The target was a thioesterase domain-containing protein.

Target sequence: MLAGNGFSHTLGIVYDEVSPDKVVAHLDVRPELCQPMGIVHGGIYTSLVEDVASLAAWWWLGGRGLAVGSSNSTDFLRPVTEGRLTATATPLHRGRTQQIWVVDIVREDGKQAAQGKLRVTNLPIDTPSDE

Starting minibinder sequence: MKIEELLKREDLELISLVEEEAEGKKYYVILVKDKKGFYRLFVFSENDKELKILFSLNSASYTIAVFVDKGERYSVLAQPDGKVVALRKV

This is the structural model for those sequences.
């Protein structure tokens, strides 16, 4: 069983840019991420969308609540066999109770490998008073 | 607690100590790992004063902390290798 968010570390996701309105991360393809035919497994894209958009949601929320993913819809657009995948999360909607983030995943040549959308629910959190 | 006192704690493994800047102020961000393998962030002012952490999210993939400096809130994000990826006023 993976402890906490250990799955993203196991995959090798590296965060390059984190801001309230944009998160950029990369993942270097290796054989363990591929199907037997040598093409990156669709589940890798879904996992990348989940991890990057979840972080983006948490970072925007800034401790005002818990950001919990509720729906992940990821389209697989082009096969990838090697190289670096770059994921960029940008907001589609950010409200009091929900957020929606779009994640575009591109190959080194700039062509889109996948695109996902993560719906996030913002839950209340008990936060100590400022002192 | 002072940075020196934190670094002497035998129950914590130092991963990184990084100087960061936000809003014209300097902060020392320290990532440690406890004996159970959980990551924790400590943040100190440039005057070696430990700043209060209001909230943190600890995971194997990253650690986020919200800290207070003179009534203002800041978020800081670190990865397990000790890199501080972002620090901002919230």
């Amino acid at each position: 069983m993976l402890a906490g968010n250990g799955f993203s570390h196991t995959l090798g996701i590296v965060y390059d840019e984190v801001s309230p309105d944009k998160v950029v991360a990369h993942l270097d393809v290796r054989p363990e991420l591929c199907q037997p035919m040598g093409i990156v497994h669709g589940g890798i894209y879904t996992s990348l969308v989940e991890d990057v958009a979840s972080l983006a949601a948490w970072w925007w929320l800034g401790g005002r609540g818990l950001a919990v993913g509720s729906s992940n819809s990821t389209d697989f657009l082009r096969p990838v066999t090697e190289g670096r995948l770059t994921a960029t999360a940008t907001p589609l909607h950010r409200g009091r109770t929900q957020q929606i983030w779009v994640v575009d995943i591109v190959r080194e040549d700039g062509k889109q490998a996948a695109q996902g959308k993560l719906r996030v629910t913002n839950l209340p959190i008990d936060t100590p008073s400022d002192e | 607690m002072k940075i020196e006192e934190l670094l002497k704690r035998e129950d914590l493994e130092l991963i990184s100590l990084v100087e960061e800047e936000a809003e014209g102020k300097k902060y020392y961000v320290i990532l440690v790992k406890d004996k159970k393998g959980f990551y924790r962030l400590f943040v100190f002012s440039e005057n070696d004063k430990e700043l209060k952490i209001l909230f943190s999210l600890n995971s194997a993939s990253y650690t986020i902390a919200v800290f207070v400096d003179k009534g203002e809130r800041y978020s800081v994000l670190a990865q397990p290798d000790g890199k501080v990826v972002a620090l901002r006023k919230v």

All structures and outcomes described here were predicted by computation, and none was measured experimentally.

The first mutant carried leucine in place of Ser75, and its predicted affinity fell below that of the starting design. The serine, on binder strand 6, had rested against the target's Trp59. With leucine, no reliable pose emerged, so the new contacts could not be assessed. The starting design remained the running best.

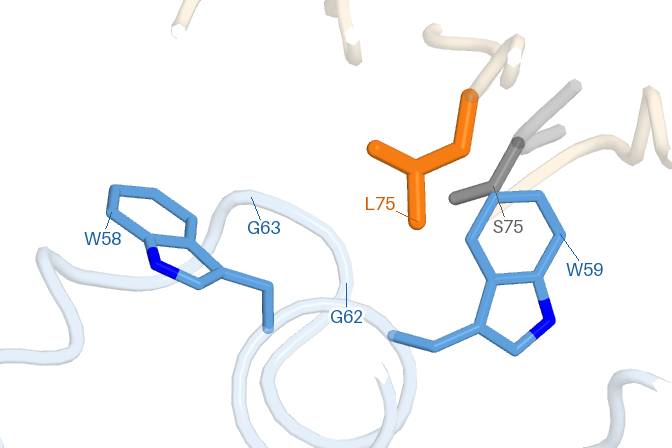
Leucine (orange, new) in place of the binder's Ser75 (gray, old), with target residues Trp58, Trp59, Gly62 and Gly63 in blue. Dashes in these pictures mark polar contacts in a single prediction; the text counts only contacts that most of the models share.

Leucine in place of Ala86 probably left the binder holding the target less tightly, according to the prediction. This strand 7 position still touched the target's Val18 and Trp59, but the pose shifted and, among other rearrangements, the binder's Gln79 lost its hydrogen bond to the backbone of target Tyr15. The larger side chain may have displaced a closely fitted sheet.

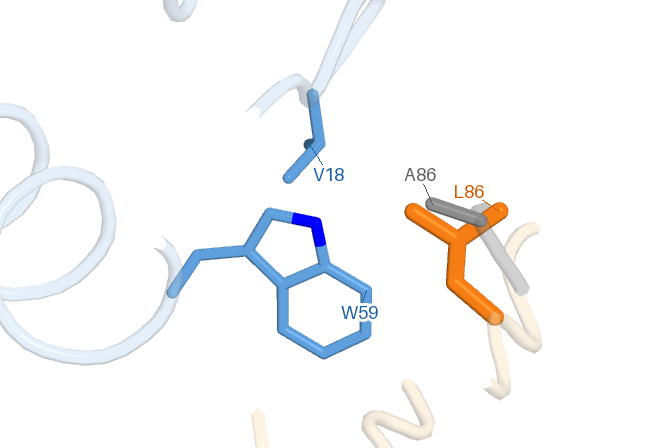
Leucine in place of the binder's Ala86, with target Val18 and Trp59.

Threonine in place of Tyr62 made for a weaker predicted binder. The tyrosine, on strand 5, had lain against Leu55 in a target helix, whereas the mutant could not be placed with confidence. A short, branched side chain presumably could not cover the surface reached by the aromatic ring.

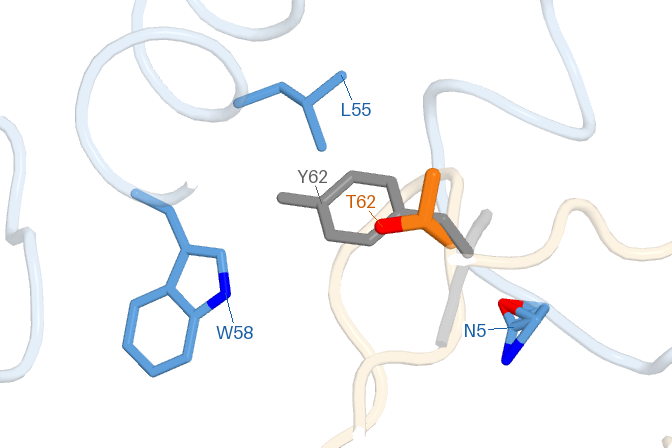
Threonine in place of the binder's Tyr62, with target Asn5, Leu55 and Trp58.

When the binder took on leucine in place of Ser59, its engagement with the target was predicted to be impaired. The strand 4 serine had no consistent partner, and leucine reached the target's Trp58. However, binder Lys52 no longer packed against target Glu131, nor binder Gln79 against target Tyr15, and these losses may have outweighed the added hydrophobic contact.

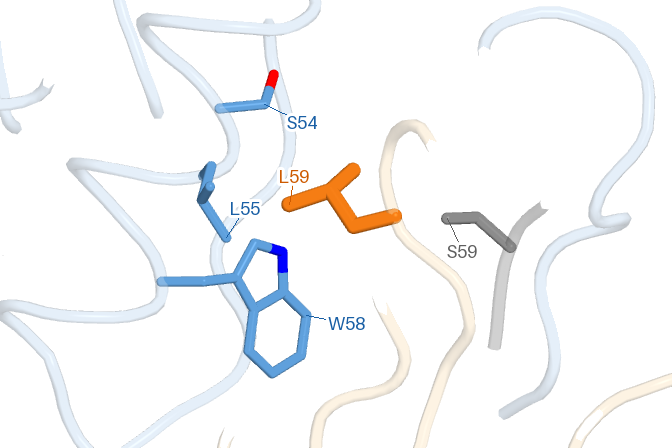
Leucine in place of the binder's Ser59, with the old binder superimposed on the new pose beside target Ser54, Leu55 and Trp58.

With phenylalanine in place of Leu87, predicted affinity stayed near that of the running best. Both side chains, on strand 7, only grazed the target's Trp59, so the ring apparently found little extra surface to bury. Packing between binder Lys52 and target Glu131 disappeared without evident cost. The change was not kept.

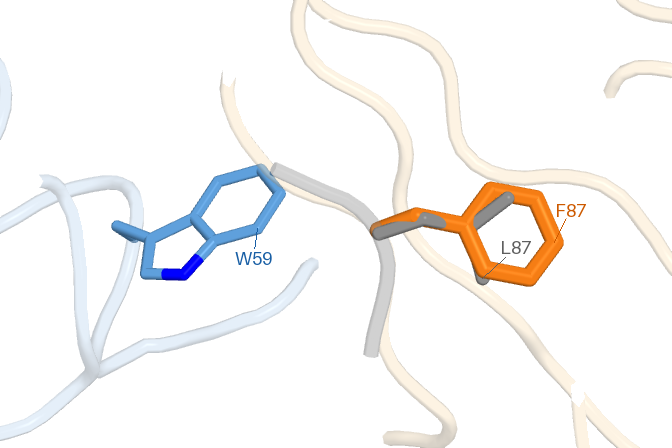
Phenylalanine in place of the binder's Leu87, with target Trp59.

Tryptophan in place of Val76 was expected to leave the binder less tightly bound. Despite its size, tryptophan made only marginal contact with the target's Trp59, as valine had. The pose moved, creating contacts with target Leu66 and His9 but separating the binder's Val85 and Ala86 from target Val18. Bulk at this strand 6 position seemed to disturb the interface indirectly.

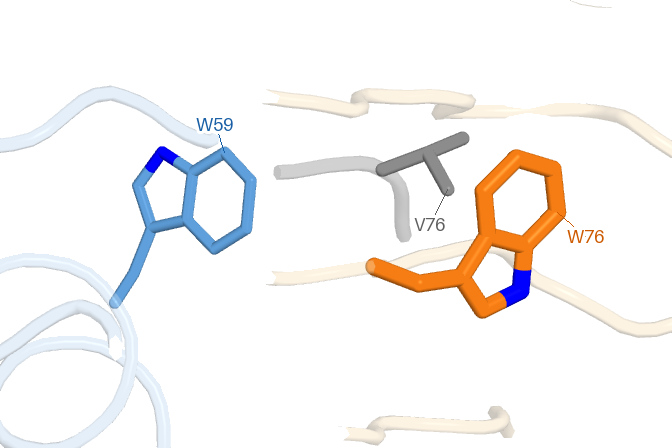
Tryptophan in place of the binder's Val76, with target Trp59.

Leucine in place of Phe38 yielded a stronger predicted binder. Neither residue, on strand 3, made a lasting contact with the target, but the binder's Ser61 gained a hydrogen bond to target Asp51. An adjustment within the binder may have been responsible, although the contacts did not show how. This mutant became the running best.

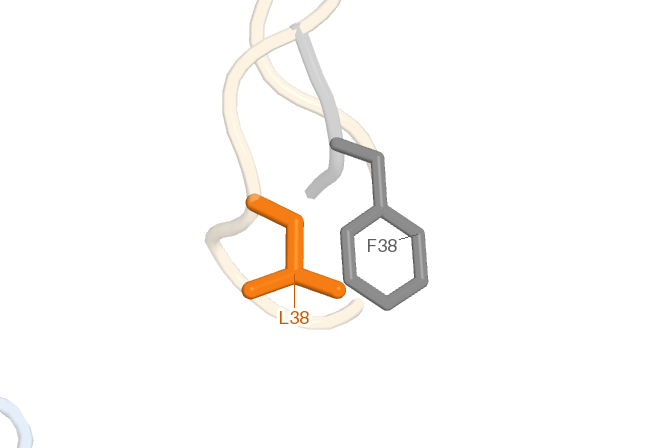
Leucine in place of the binder's Phe38, with no target residue near enough to be drawn.

Once the binder carried valine in place of Ser75, its modelled engagement was severely impaired. Valine still met the target's Trp59, but the hydrogen bond from binder Ser61 to target Asp51 was lost. Together with the earlier leucine at this position, the result suggested that greater hydrophobicity alone did not suit the site, even beside a tryptophan.

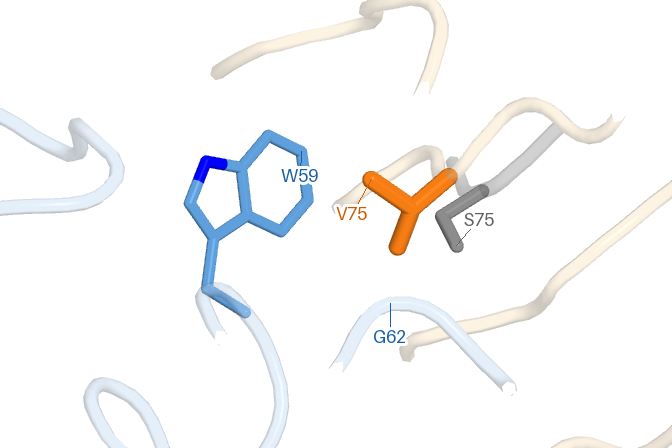
Valine in place of the binder's Ser75, with target Trp59 and Gly62.

For lysine in place of Arg88, computed affinity was diminished relative to the running best. From strand 7, arginine had contacted the target's Pro20 and Trp59 and hydrogen-bonded to the latter's backbone. Lysine kept only the packing against that tryptophan. Since both residues are positively charged, arginine's reach and broad guanidinium group probably mattered more than charge alone.

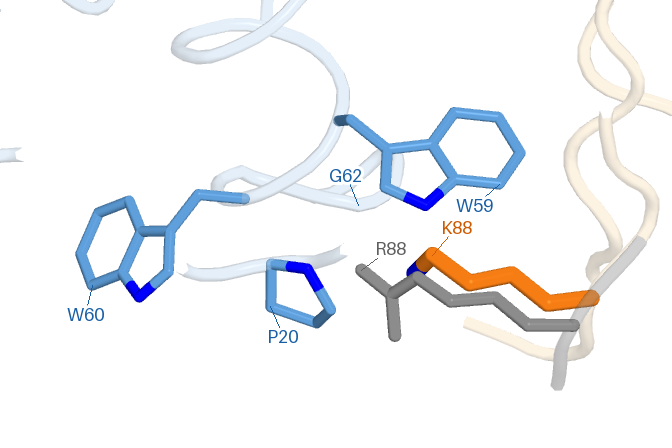
Lysine in place of the binder's Arg88, with target Pro20, Trp59, Trp60 and Gly62.

Phenylalanine in place of Val85 was predicted to leave the binder attached far less tightly. The strand 7 contact with target Val18 survived, but binder Leu57 parted from target Trp58, and binder Ser61 exchanged target Asp51 for Ile13 and Tyr15. Accommodating the ring apparently rearranged contacts well beyond its own site.

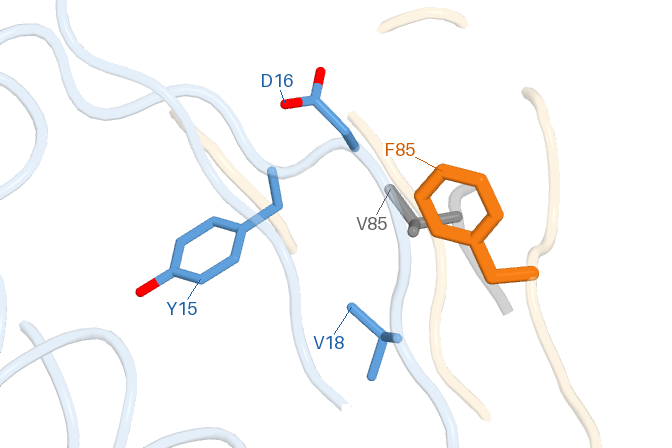
Phenylalanine in place of the binder's Val85, with target Tyr15, Asp16 and Val18.

Leucine in place of Val76 produced a much weaker predicted binder, for which no dependable pose was found. Valine had scarcely touched the target's Trp59, so direct contacts did not explain the loss. As tryptophan had also fared poorly here, the compact, strand-favoring valine may have supported the binder's own structure.

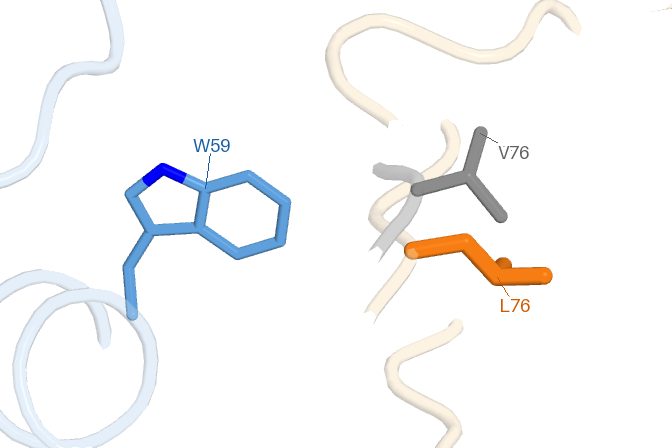
Leucine in place of the binder's Val76, with target Trp59.

When the binder received arginine in place of Lys52, its engagement was predicted to be preserved. This loop lysine had no persistent target contact in the running best, while arginine hydrogen-bonded to the backbone of target Ser129. A bond so near the end of the target chain, which may be mobile, perhaps offered little. The change was not carried forward.

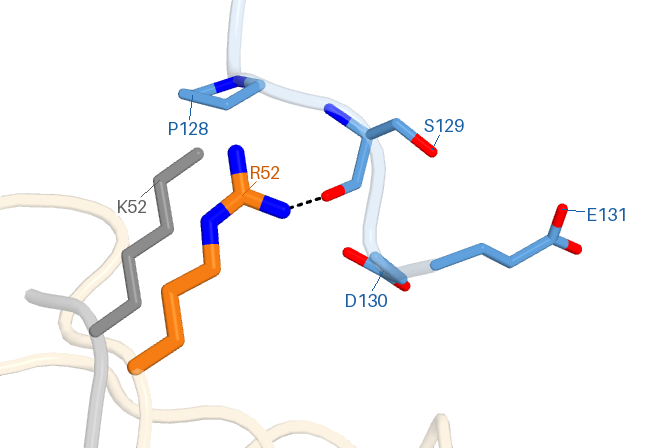
Arginine in place of the binder's Lys52, with target Pro128, Ser129, Asp130 and Glu131.

With alanine in place of Val90, predicted affinity dropped below that of the running best. The binder's terminal residue still touched target Gly62, and binder Arg73 gained a hydrogen bond to the backbone of target Gly63. These contacts did not account for the decline, although alanine would be expected to bury less surface.

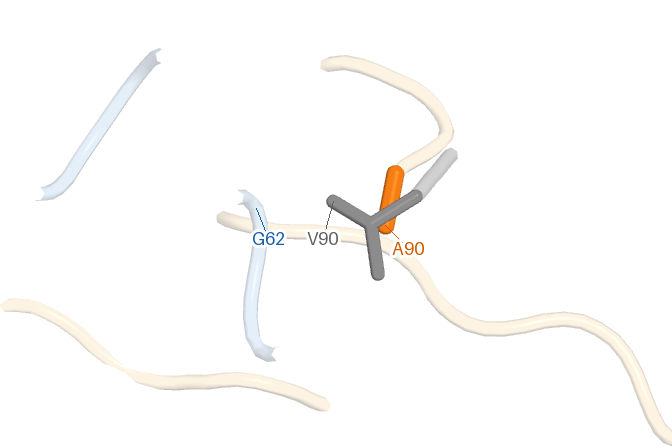
Alanine in place of the binder's Val90, with target Gly62.

Methionine in place of Phe55 left the binder gripping the target more tightly in the prediction. On strand 4, methionine retained the ring's contacts with the target's Trp58, Gly63 and Ile125 and also reached its Leu66. A flexible hydrophobic chain may have followed this uneven surface better than a rigid ring. The change joined Leu38 in the running best.

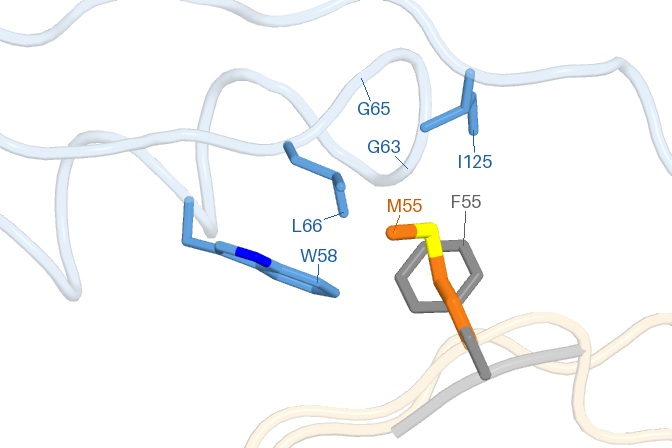
Methionine in place of the binder's Phe55, with target Trp58, Gly63, Gly65, Leu66 and Ile125.

Lysine in place of Val68 gave a weaker modelled binder. The strand 5 position kept its contact with target Asp130 and added a salt bridge to it, while binder Lys52 bonded to the same aspartate's backbone. The added contacts left the result unexplained, though exposed salt bridges often contribute little and lysine favors strands less than valine does.

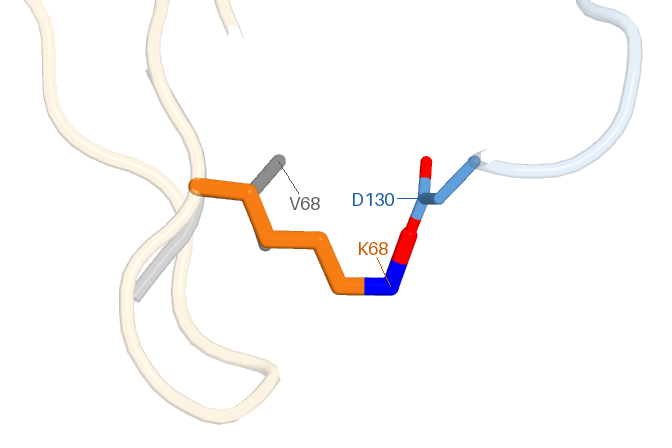
Lysine in place of the binder's Val68, with target Asp130.

When the binder took on proline in place of Ser75, its computed engagement was impaired. Proline touched the target's Gly62 as well as Trp59, but nearby binder Leu77 lost contact with target Val18. Lacking both a polar side chain and a backbone amide hydrogen, proline may have suited neither the site nor the strand.

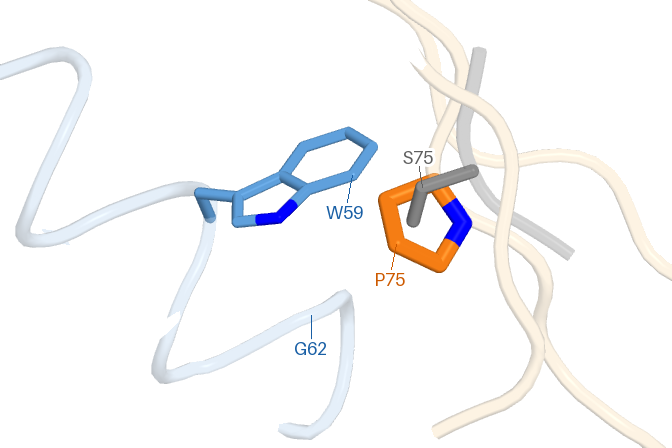
Proline in place of the binder's Ser75, with target Trp59 and Gly62.

With glutamine in place of Ser75, predicted affinity improved over the running best. Glutamine kept the packing against target Trp59 and added a hydrogen bond to its backbone, while binder Tyr62 gained one to the backbone of target Leu55. Glutamine probably combined the reach that serine lacked with a polar tip absent from leucine, valine and proline. This mutant became the running best.

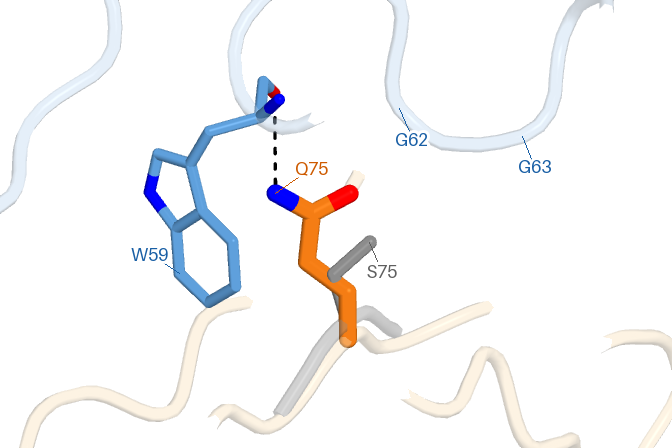
Glutamine in place of the binder's Ser75, with target Trp59, Gly62 and Gly63.

Phenylalanine in place of Leu77 was expected to leave the binder far less tightly bound. On strand 6, the ring kept leucine's contacts with the target's Val18, Leu55 and Trp59 and added Tyr15. Yet the pose shifted toward target Ser8 and His9, breaking the hydrogen bonds from binder Ser61 and Tyr62 to target Asp51 and Leu55. The ring was plausibly too large for the space that leucine had filled.

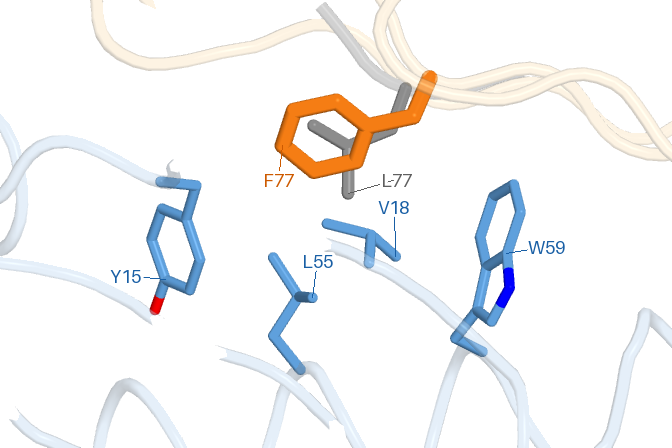
Phenylalanine in place of the binder's Leu77, with target Tyr15, Val18, Leu55 and Trp59.

Phenylalanine in place of Gln79 resulted in a weaker predicted binder. The strand 6 glutamine had hydrogen-bonded to the backbone of the target's Ile13 and Tyr15 and lain against its Val14 and Tyr15. Phenylalanine retained only packing against the tyrosine, and the binder's Ser61, Tyr62 and Gln75 lost their previous hydrogen bonds. This stretch of target backbone appeared to need a polar partner.

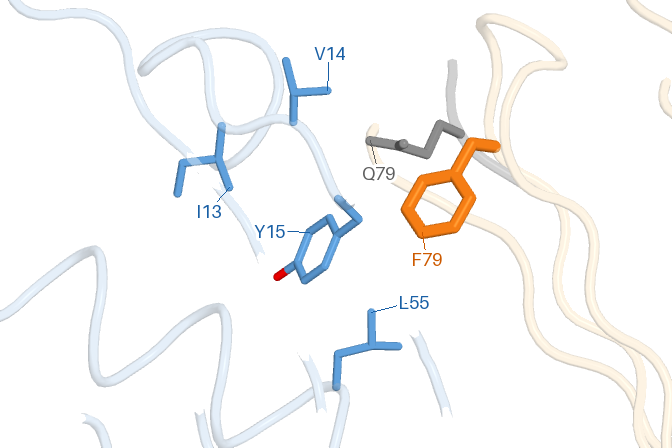
Phenylalanine in place of the binder's Gln79, with target Ile13, Val14, Tyr15 and Leu55.

The best design overall combined leucine in place of Phe38, methionine in place of Phe55 and glutamine in place of Ser75. It was predicted to bind far better than the starting design, and its interface was modelled with confidence.

Final sequence: MKIEELLKREDLELISLVEEEAEGKKYYVILVKDKKGLYRLFVFSENDKELKILMSLNSASYTIAVFVDKGERYQVLAQPDGKVVALRKV

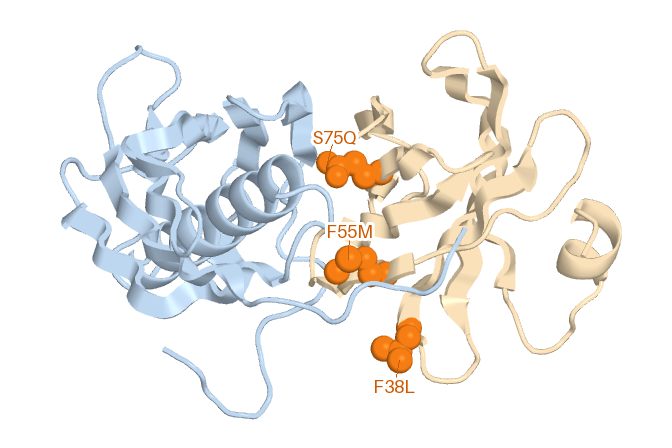
The whole final complex, with the target in pale blue, the binder in pale orange and side chains that differ from the start as orange spheres.

Taken together, the predictions favored a binder sheet with closely sized hydrophobic side chains covering the target's Val18 and its helical Leu55, Trp58 and Trp59. On the binder, Leu57, Ile64, Leu77, Val85 and Ala86 supplied this packing, along with an aromatic ring at Tyr62, a flexible chain at Met55 and Val90 against target Gly62. They also favored polar groups able to reach the target's backbone, particularly binder Gln75 and Arg88 at target Trp59, and binder Gln79 at target Ile13 and Tyr15. Binder Ser61 added a bond to target Asp51, which first appeared with leucine at binder position 38, outside the interface.

The predictions disfavored extra bulk at binder positions 76, 77, 85 and 86, the nonpolar replacements tried at 59, 75 and 79, and smaller side chains at 62, 88 and 90. New polar contacts to the target's tail brought no predicted benefit. The changes they favored added packing or hydrogen bonds while leaving the existing pose intact.